Tuning an antibody against a bacterial multiubiquitin domain-containing protein

The starting design is an antibody Fv whose heavy chain (HC) and light chain (LC) both rest against a bacterial multiubiquitin domain-containing protein. All structures and binding outcomes here are computational predictions, and none has been measured.

Target: MAKDEYIIAVNATEYTLENETVTYEQVVKLAYPDAEIGGNNTFAVTFEHAKEPKQGTLAEGGSVQVKKRNTEFDVVPANRA

Starting design: VH: QVQLQQSGADLVRPGASVKLSCTASGFTYSSPLMHWVKQRPEQGLEWIGRIFLDSDIAKYAPKFQDKATLTADTSSNTAYLQLSSLTSEDTAVYYCGRIVKGGSWGQGTTLTVSS VL: DIVMTQSQKLMSTSVGDRVSITCKASQIVVKNVAWYQQKPGQSPKPLIYLASKRNTGVPDRFTGSGSGTDFTLTINNVQSDDLADYFCLQHFSKLQTFGAGTKLELK

Numbering runs sequentially along each chain. The HC covers target I7, E14 and the stretch from R69 to E72, forming salt bridges with target E14, E48, R69 and E72. The LC leans on target A12, T13, Y32 and D34. This is our initial working design, and each trial is compared with the best design so far.

What does LC N32Q do in CDR-L1? Predicted affinity stays about the same. Asparagine only grazes target A31, while the longer glutamine reaches its backbone with a hydrogen bond. HC V100 also settles against target T13, but these additions bring no clear benefit.

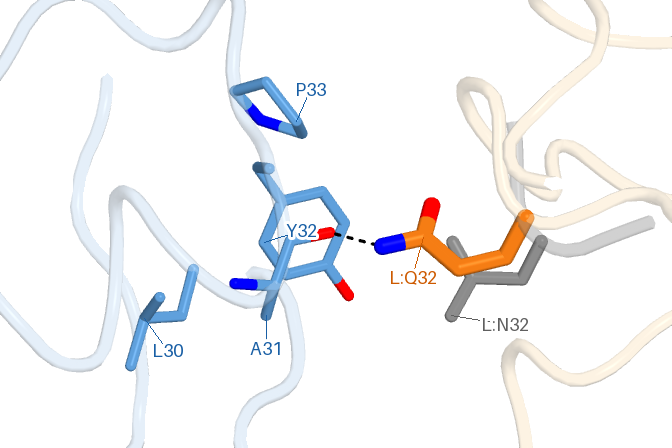
LC N32Q beside target A31 and Y32, with the old side chain gray, the new one orange and the target blue. The close-ups each come from a single predicted structure, whose polar contacts are dashed; some don't hold up in repeat predictions, and the text doesn't count them.

How does LC H91K fare in CDR-L3? There is no clear predicted gain or loss. Histidine hydrogen-bonds to target T13, but the lysine variant cannot be placed with confidence, so we cannot say what replaces that bond.

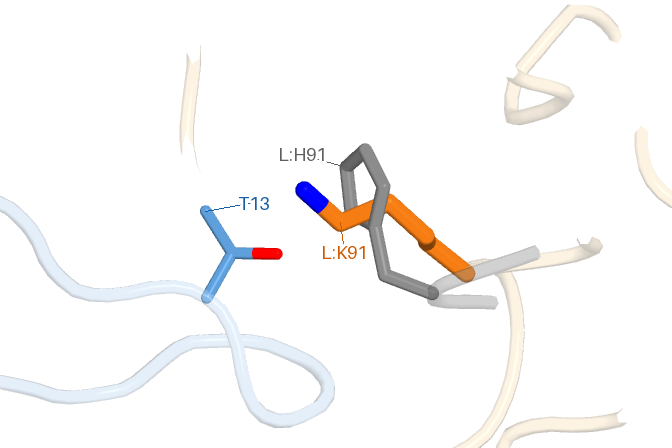
LC H91K near target T13.

What about HC S30H, in CDR-H1? Predicted affinity holds roughly steady. Serine makes a backbone hydrogen bond with target R69, whereas histidine only brushes target I7 and R69. LC Q96 also slips off target A12.

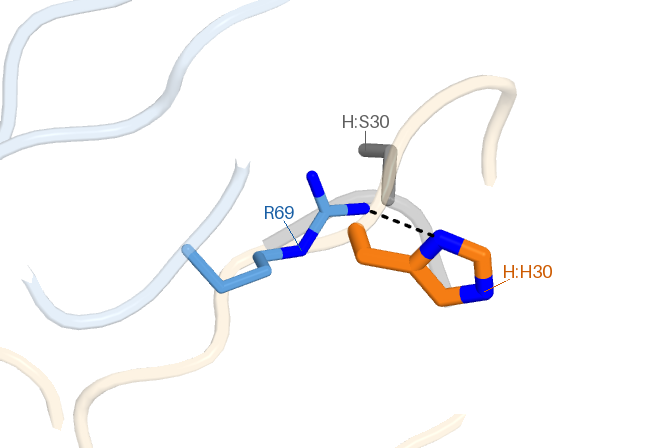
HC S30H near target R69.

And a larger ring there, HC S30Y? The prediction is essentially level. Tyrosine finds no lasting contact, and the LC trades its salt bridge to target D34 and its packing on A12 for packing on target P33, V76 and P77. Both variants suggest that the serine's bond is dispensable.

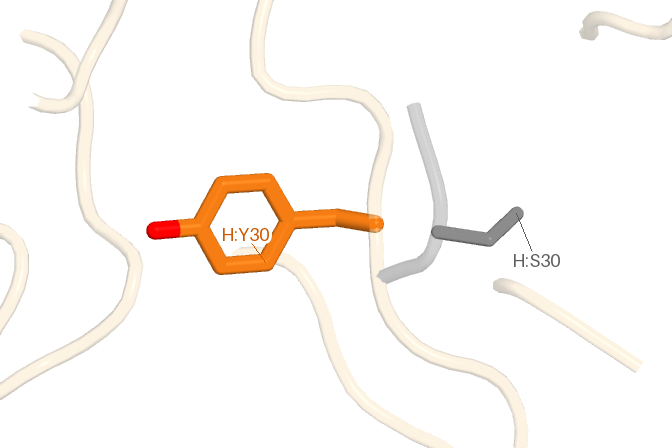
HC S30Y, with the old binder laid onto the new pose and no target residue close enough to draw.

What happens with HC F52W, in CDR-H2? The result is a large predicted gain, and this becomes the working design. Phenylalanine packs against target N70 and E72. Tryptophan keeps both, extends to target I7, I8 and R69, and hydrogen-bonds to E72. Its broader ring and NH donor probably suit a patch where nonpolar surface lies beside an acid.

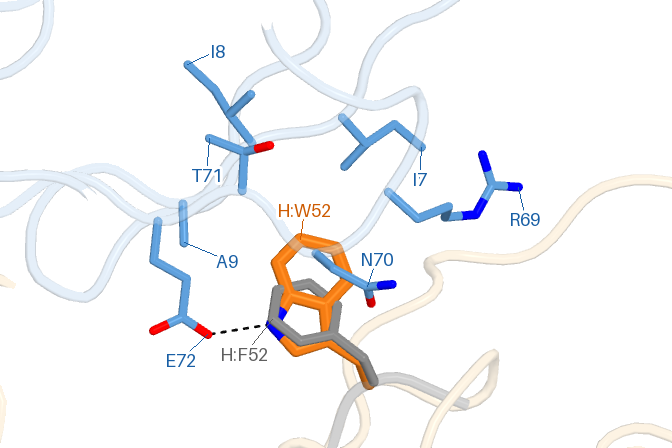
HC F52W among target I7, I8, R69, N70 and E72.

How about HC S55L, in the same loop? Predicted affinity falls. Serine hydrogen-bonds to target N70, while leucine can only lean on it, and HC I57 loses its own contact with N70. The target's amide seems to prefer a small polar partner here.

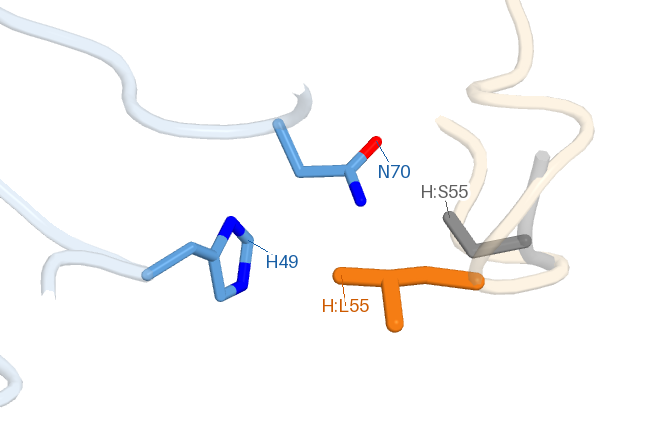
HC S55L beside target H49 and N70.

What if HC W52F comes with HC K101I in CDR-H3? The pair brings a large predicted loss. K101 has no stable target contact to give up, and the new pose is too uncertain to read. Undoing the tryptophan is a likely cause, though the isoleucine may contribute.

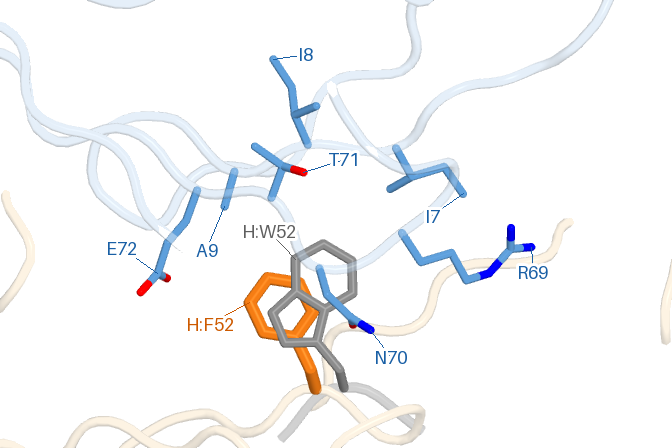
HC W52F near target I7, R69, N70 and E72.

What comes of HC V100A and LC F92L, one in each CDR3? Predicted affinity hardly moves. Valine's packing on target E14 gives way to a faint touch on T13, and leucine only skims target Y32, where phenylalanine sits firmly. HC K59 loses its salt bridge to target E72. New hydrogen bonds, from HC L33 to target E14 and LC N32 to target Y32, may compensate.

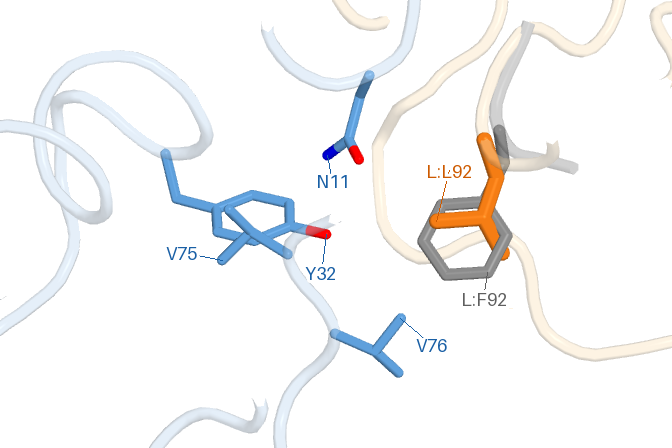
LC F92L near target N11, Y32, V75 and V76, with the old binder laid onto the new pose.

How do HC W52R and LC V30I, in CDR-L1, do together? Predicted affinity falls sharply. The original residues pack on the target's I7 and E72 patch and on its Y32, respectively. Arginine could in principle pair with E72, but no reliable pose emerges, and the two mutations' effects cannot be separated.

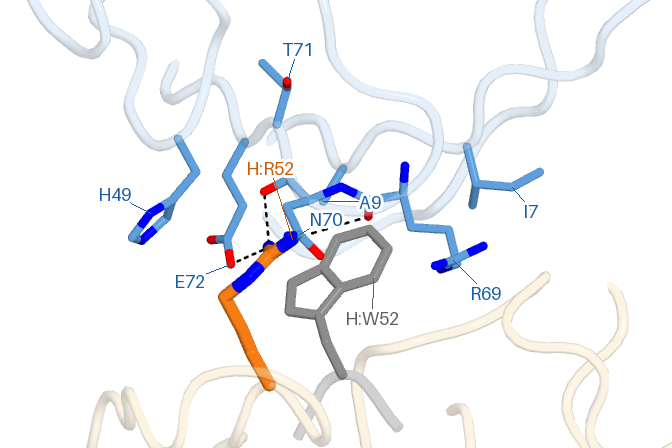
HC W52R near target I7, R69, N70 and E72.

What about an aromatic in each CDR1, HC P32Y and LC V30F? They give a predicted loss. Phenylalanine keeps valine's contact with target Y32 and adds P77. Tyrosine, however, gives up proline's packing on target I7 and R69, and HC W52 also leaves R69. New CDR-H3 contacts with target T13 and E14 apparently fall short. The HC mutation looks the likelier cause, but this trial does not isolate it.

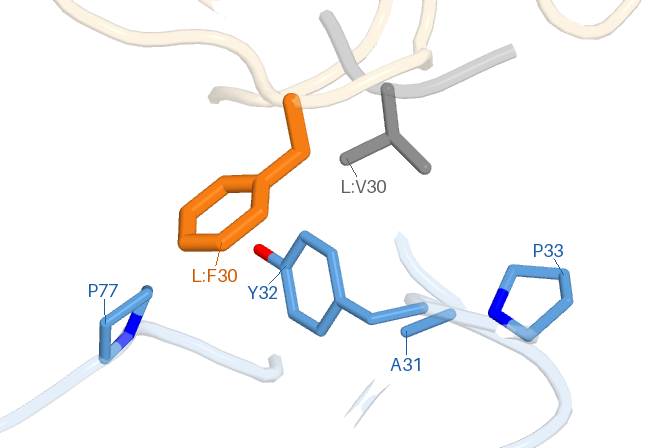
LC V30F beside target Y32 and P77.

What does HC L33G do in CDR-H1? Predicted affinity drops. Leucine only grazes target A9 and E14, and glycine still grazes E14. The larger changes lie elsewhere: despite some new contacts, HC W52 comes away from target I7 and I8, and LC F92 from target Y32. Leucine may support the neighboring tryptophan, or glycine may leave the loop too flexible.

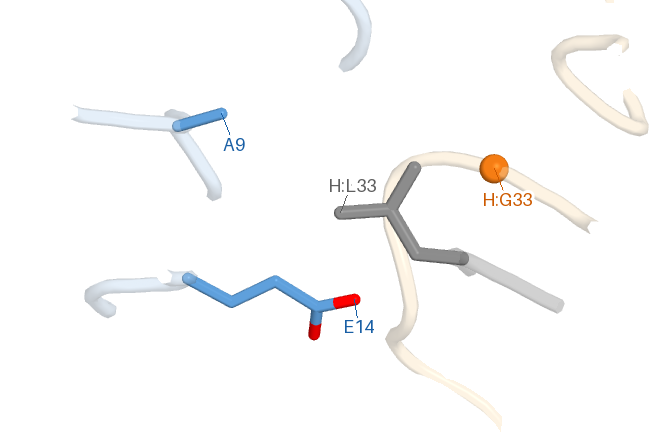
HC L33G near target A9 and E14.

How does CDR-H2 take HC W52L with HC K59N? A steep predicted loss follows. Leucine lacks tryptophan's broad ring and donor, and neutral asparagine cannot reproduce lysine's salt bridges to target E48 and E72. Either could matter, and the pose is too doubtful to say more.

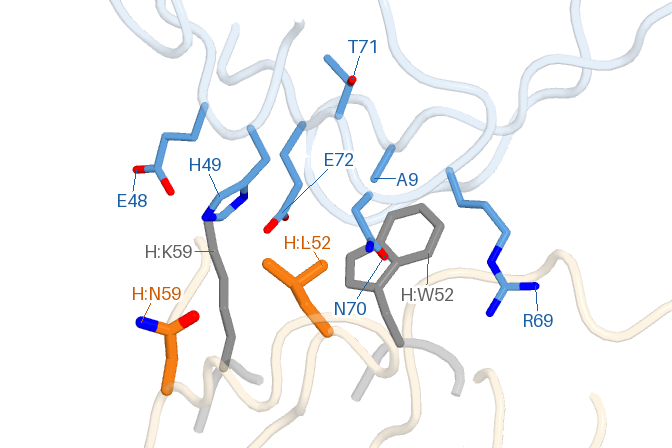
HC W52L and HC K59N near target E48, R69, N70 and E72.

And HC W52N alone? Predicted affinity falls a long way, with no dependable pose. Asparagine can donate a hydrogen bond but offers little surface for packing, which suggests that a donor alone cannot stand in for tryptophan.

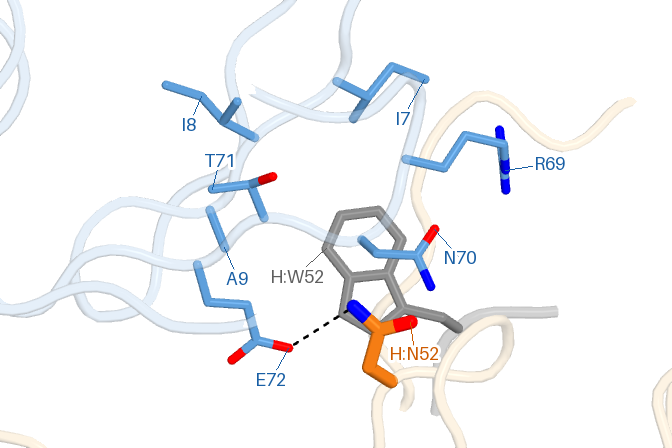
HC W52N near target I7, I8, R69, N70 and E72.

What changes with HC D54E, in CDR-H2? Predicted affinity is much the same. Glutamate keeps aspartate's salt bridge to target R69 but loses the packing against it. Side-chain length appears flexible here, at least while the charge is kept.

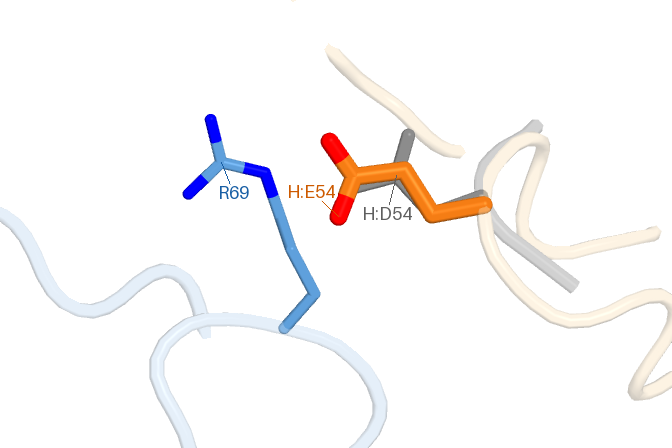
HC D54E beside target R69.

What if HC W52F is paired with LC Q96F in CDR-L3? The outcome is a predicted loss. LC F96 rests on target A12 just as glutamine does. HC F52 retreats to target N70 and E72, giving up I7, I8, R69 and the hydrogen bond. This mirrors the F52W trial and points toward the smaller ring.

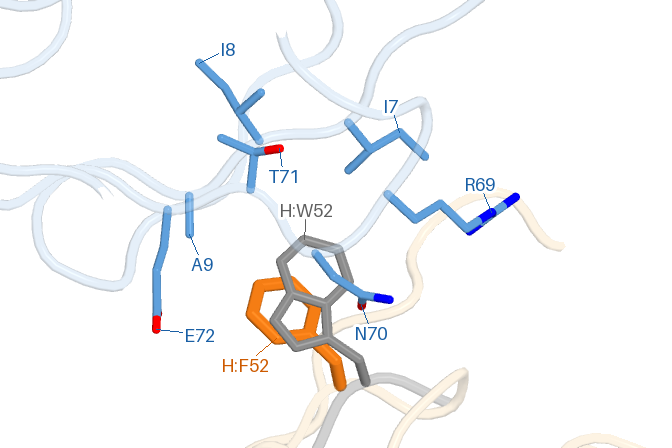
HC W52F among target I7, I8, R69, N70 and E72.

How do HC S31A in CDR-H1 and LC K94R in CDR-L3 fare? Predicted affinity rises sharply, and both join the working design. Alanine gives up serine's hydrogen bond to target E14, but HC L33 now packs on E14 and HC R98 forms a salt bridge with it. Arginine keeps lysine's salt bridge to target D74, and LC N32 gains a hydrogen bond to the backbone of target A31. The interface may settle better as a whole, though neither mutation can be credited alone.

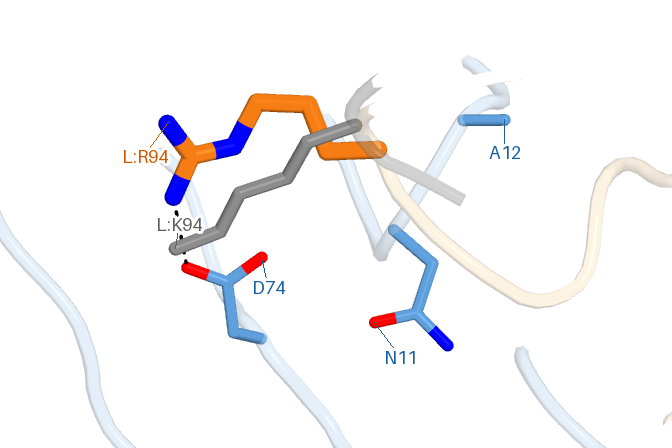
LC K94R near target N11, A12 and D74.

What does HC P32A do in CDR-H1? It causes a large predicted loss. Proline packs on target I7 and R69, which alanine scarcely reaches. Farther off, HC R50 and LC N32 lose hydrogen bonds to the backbone of target N11 and A31, and LC K31 loses its salt bridge to target D34. Taken with the tyrosine variant, this suggests that proline's compact, rigid ring helps seat the whole antibody.

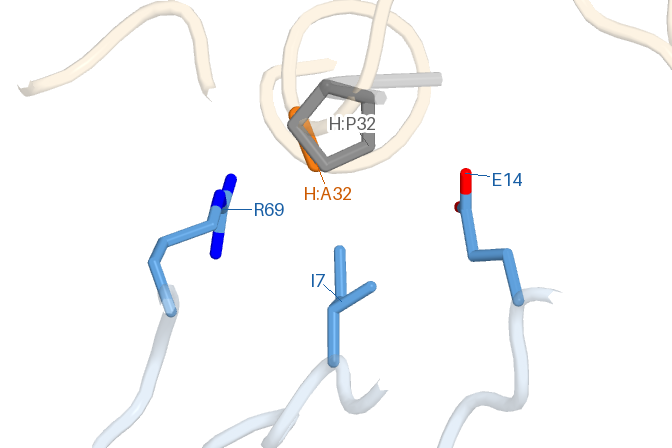
HC P32A near target I7, E14 and R69.

The best design overall carries HC F52W, HC S31A and LC K94R. It has a confidently modelled interface and a large predicted gain over the start.

Final design: VH: QVQLQQSGADLVRPGASVKLSCTASGFTYSAPLMHWVKQRPEQGLEWIGRIWLDSDIAKYAPKFQDKATLTADTSSNTAYLQLSSLTSEDTAVYYCGRIVKGGSWGQGTTLTVSS VL: DIVMTQSQKLMSTSVGDRVSITCKASQIVVKNVAWYQQKPGQSPKPLIYLASKRNTGVPDRFTGSGSGTDFTLTINNVQSDDLADYFCLQHFSRLQTFGAGTKLELK

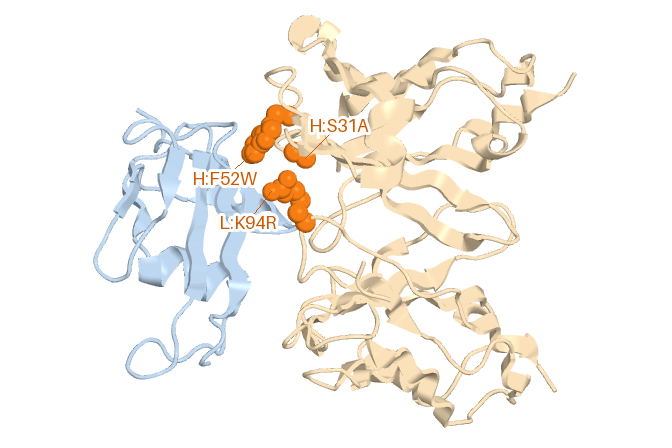
The final complex, with the target pale blue, the binder pale orange and the side chains that differ from the start as orange spheres.

So what does this target want? Above all, the predictions favor tryptophan at HC 52, spanning target I7, I8, R69 and N70 and hydrogen-bonding to E72. Around it they favor proline at HC 32, leucine at HC 33, a small polar residue at HC 55 and either acid at HC 54, facing target R69. Alanine at HC 31 and arginine at LC 94 are favored as a pair.

The best model also meets the target's acids with positive side chains: HC R50 and K59 at target E72, HC K59 at E48, HC R98 at E14, LC K31 at D34 and LC R94 at D74. Hydrophobic LC V30 and F92 cover target Y32. Most of these contacts were not tested individually.

HC 30 and LC 32 look tolerant of the mutations tried. The predictions argue against replacing the tryptophan or the proline, cutting HC 33 back to glycine, or swapping the hydrogen bond at HC 55 for hydrophobic bulk.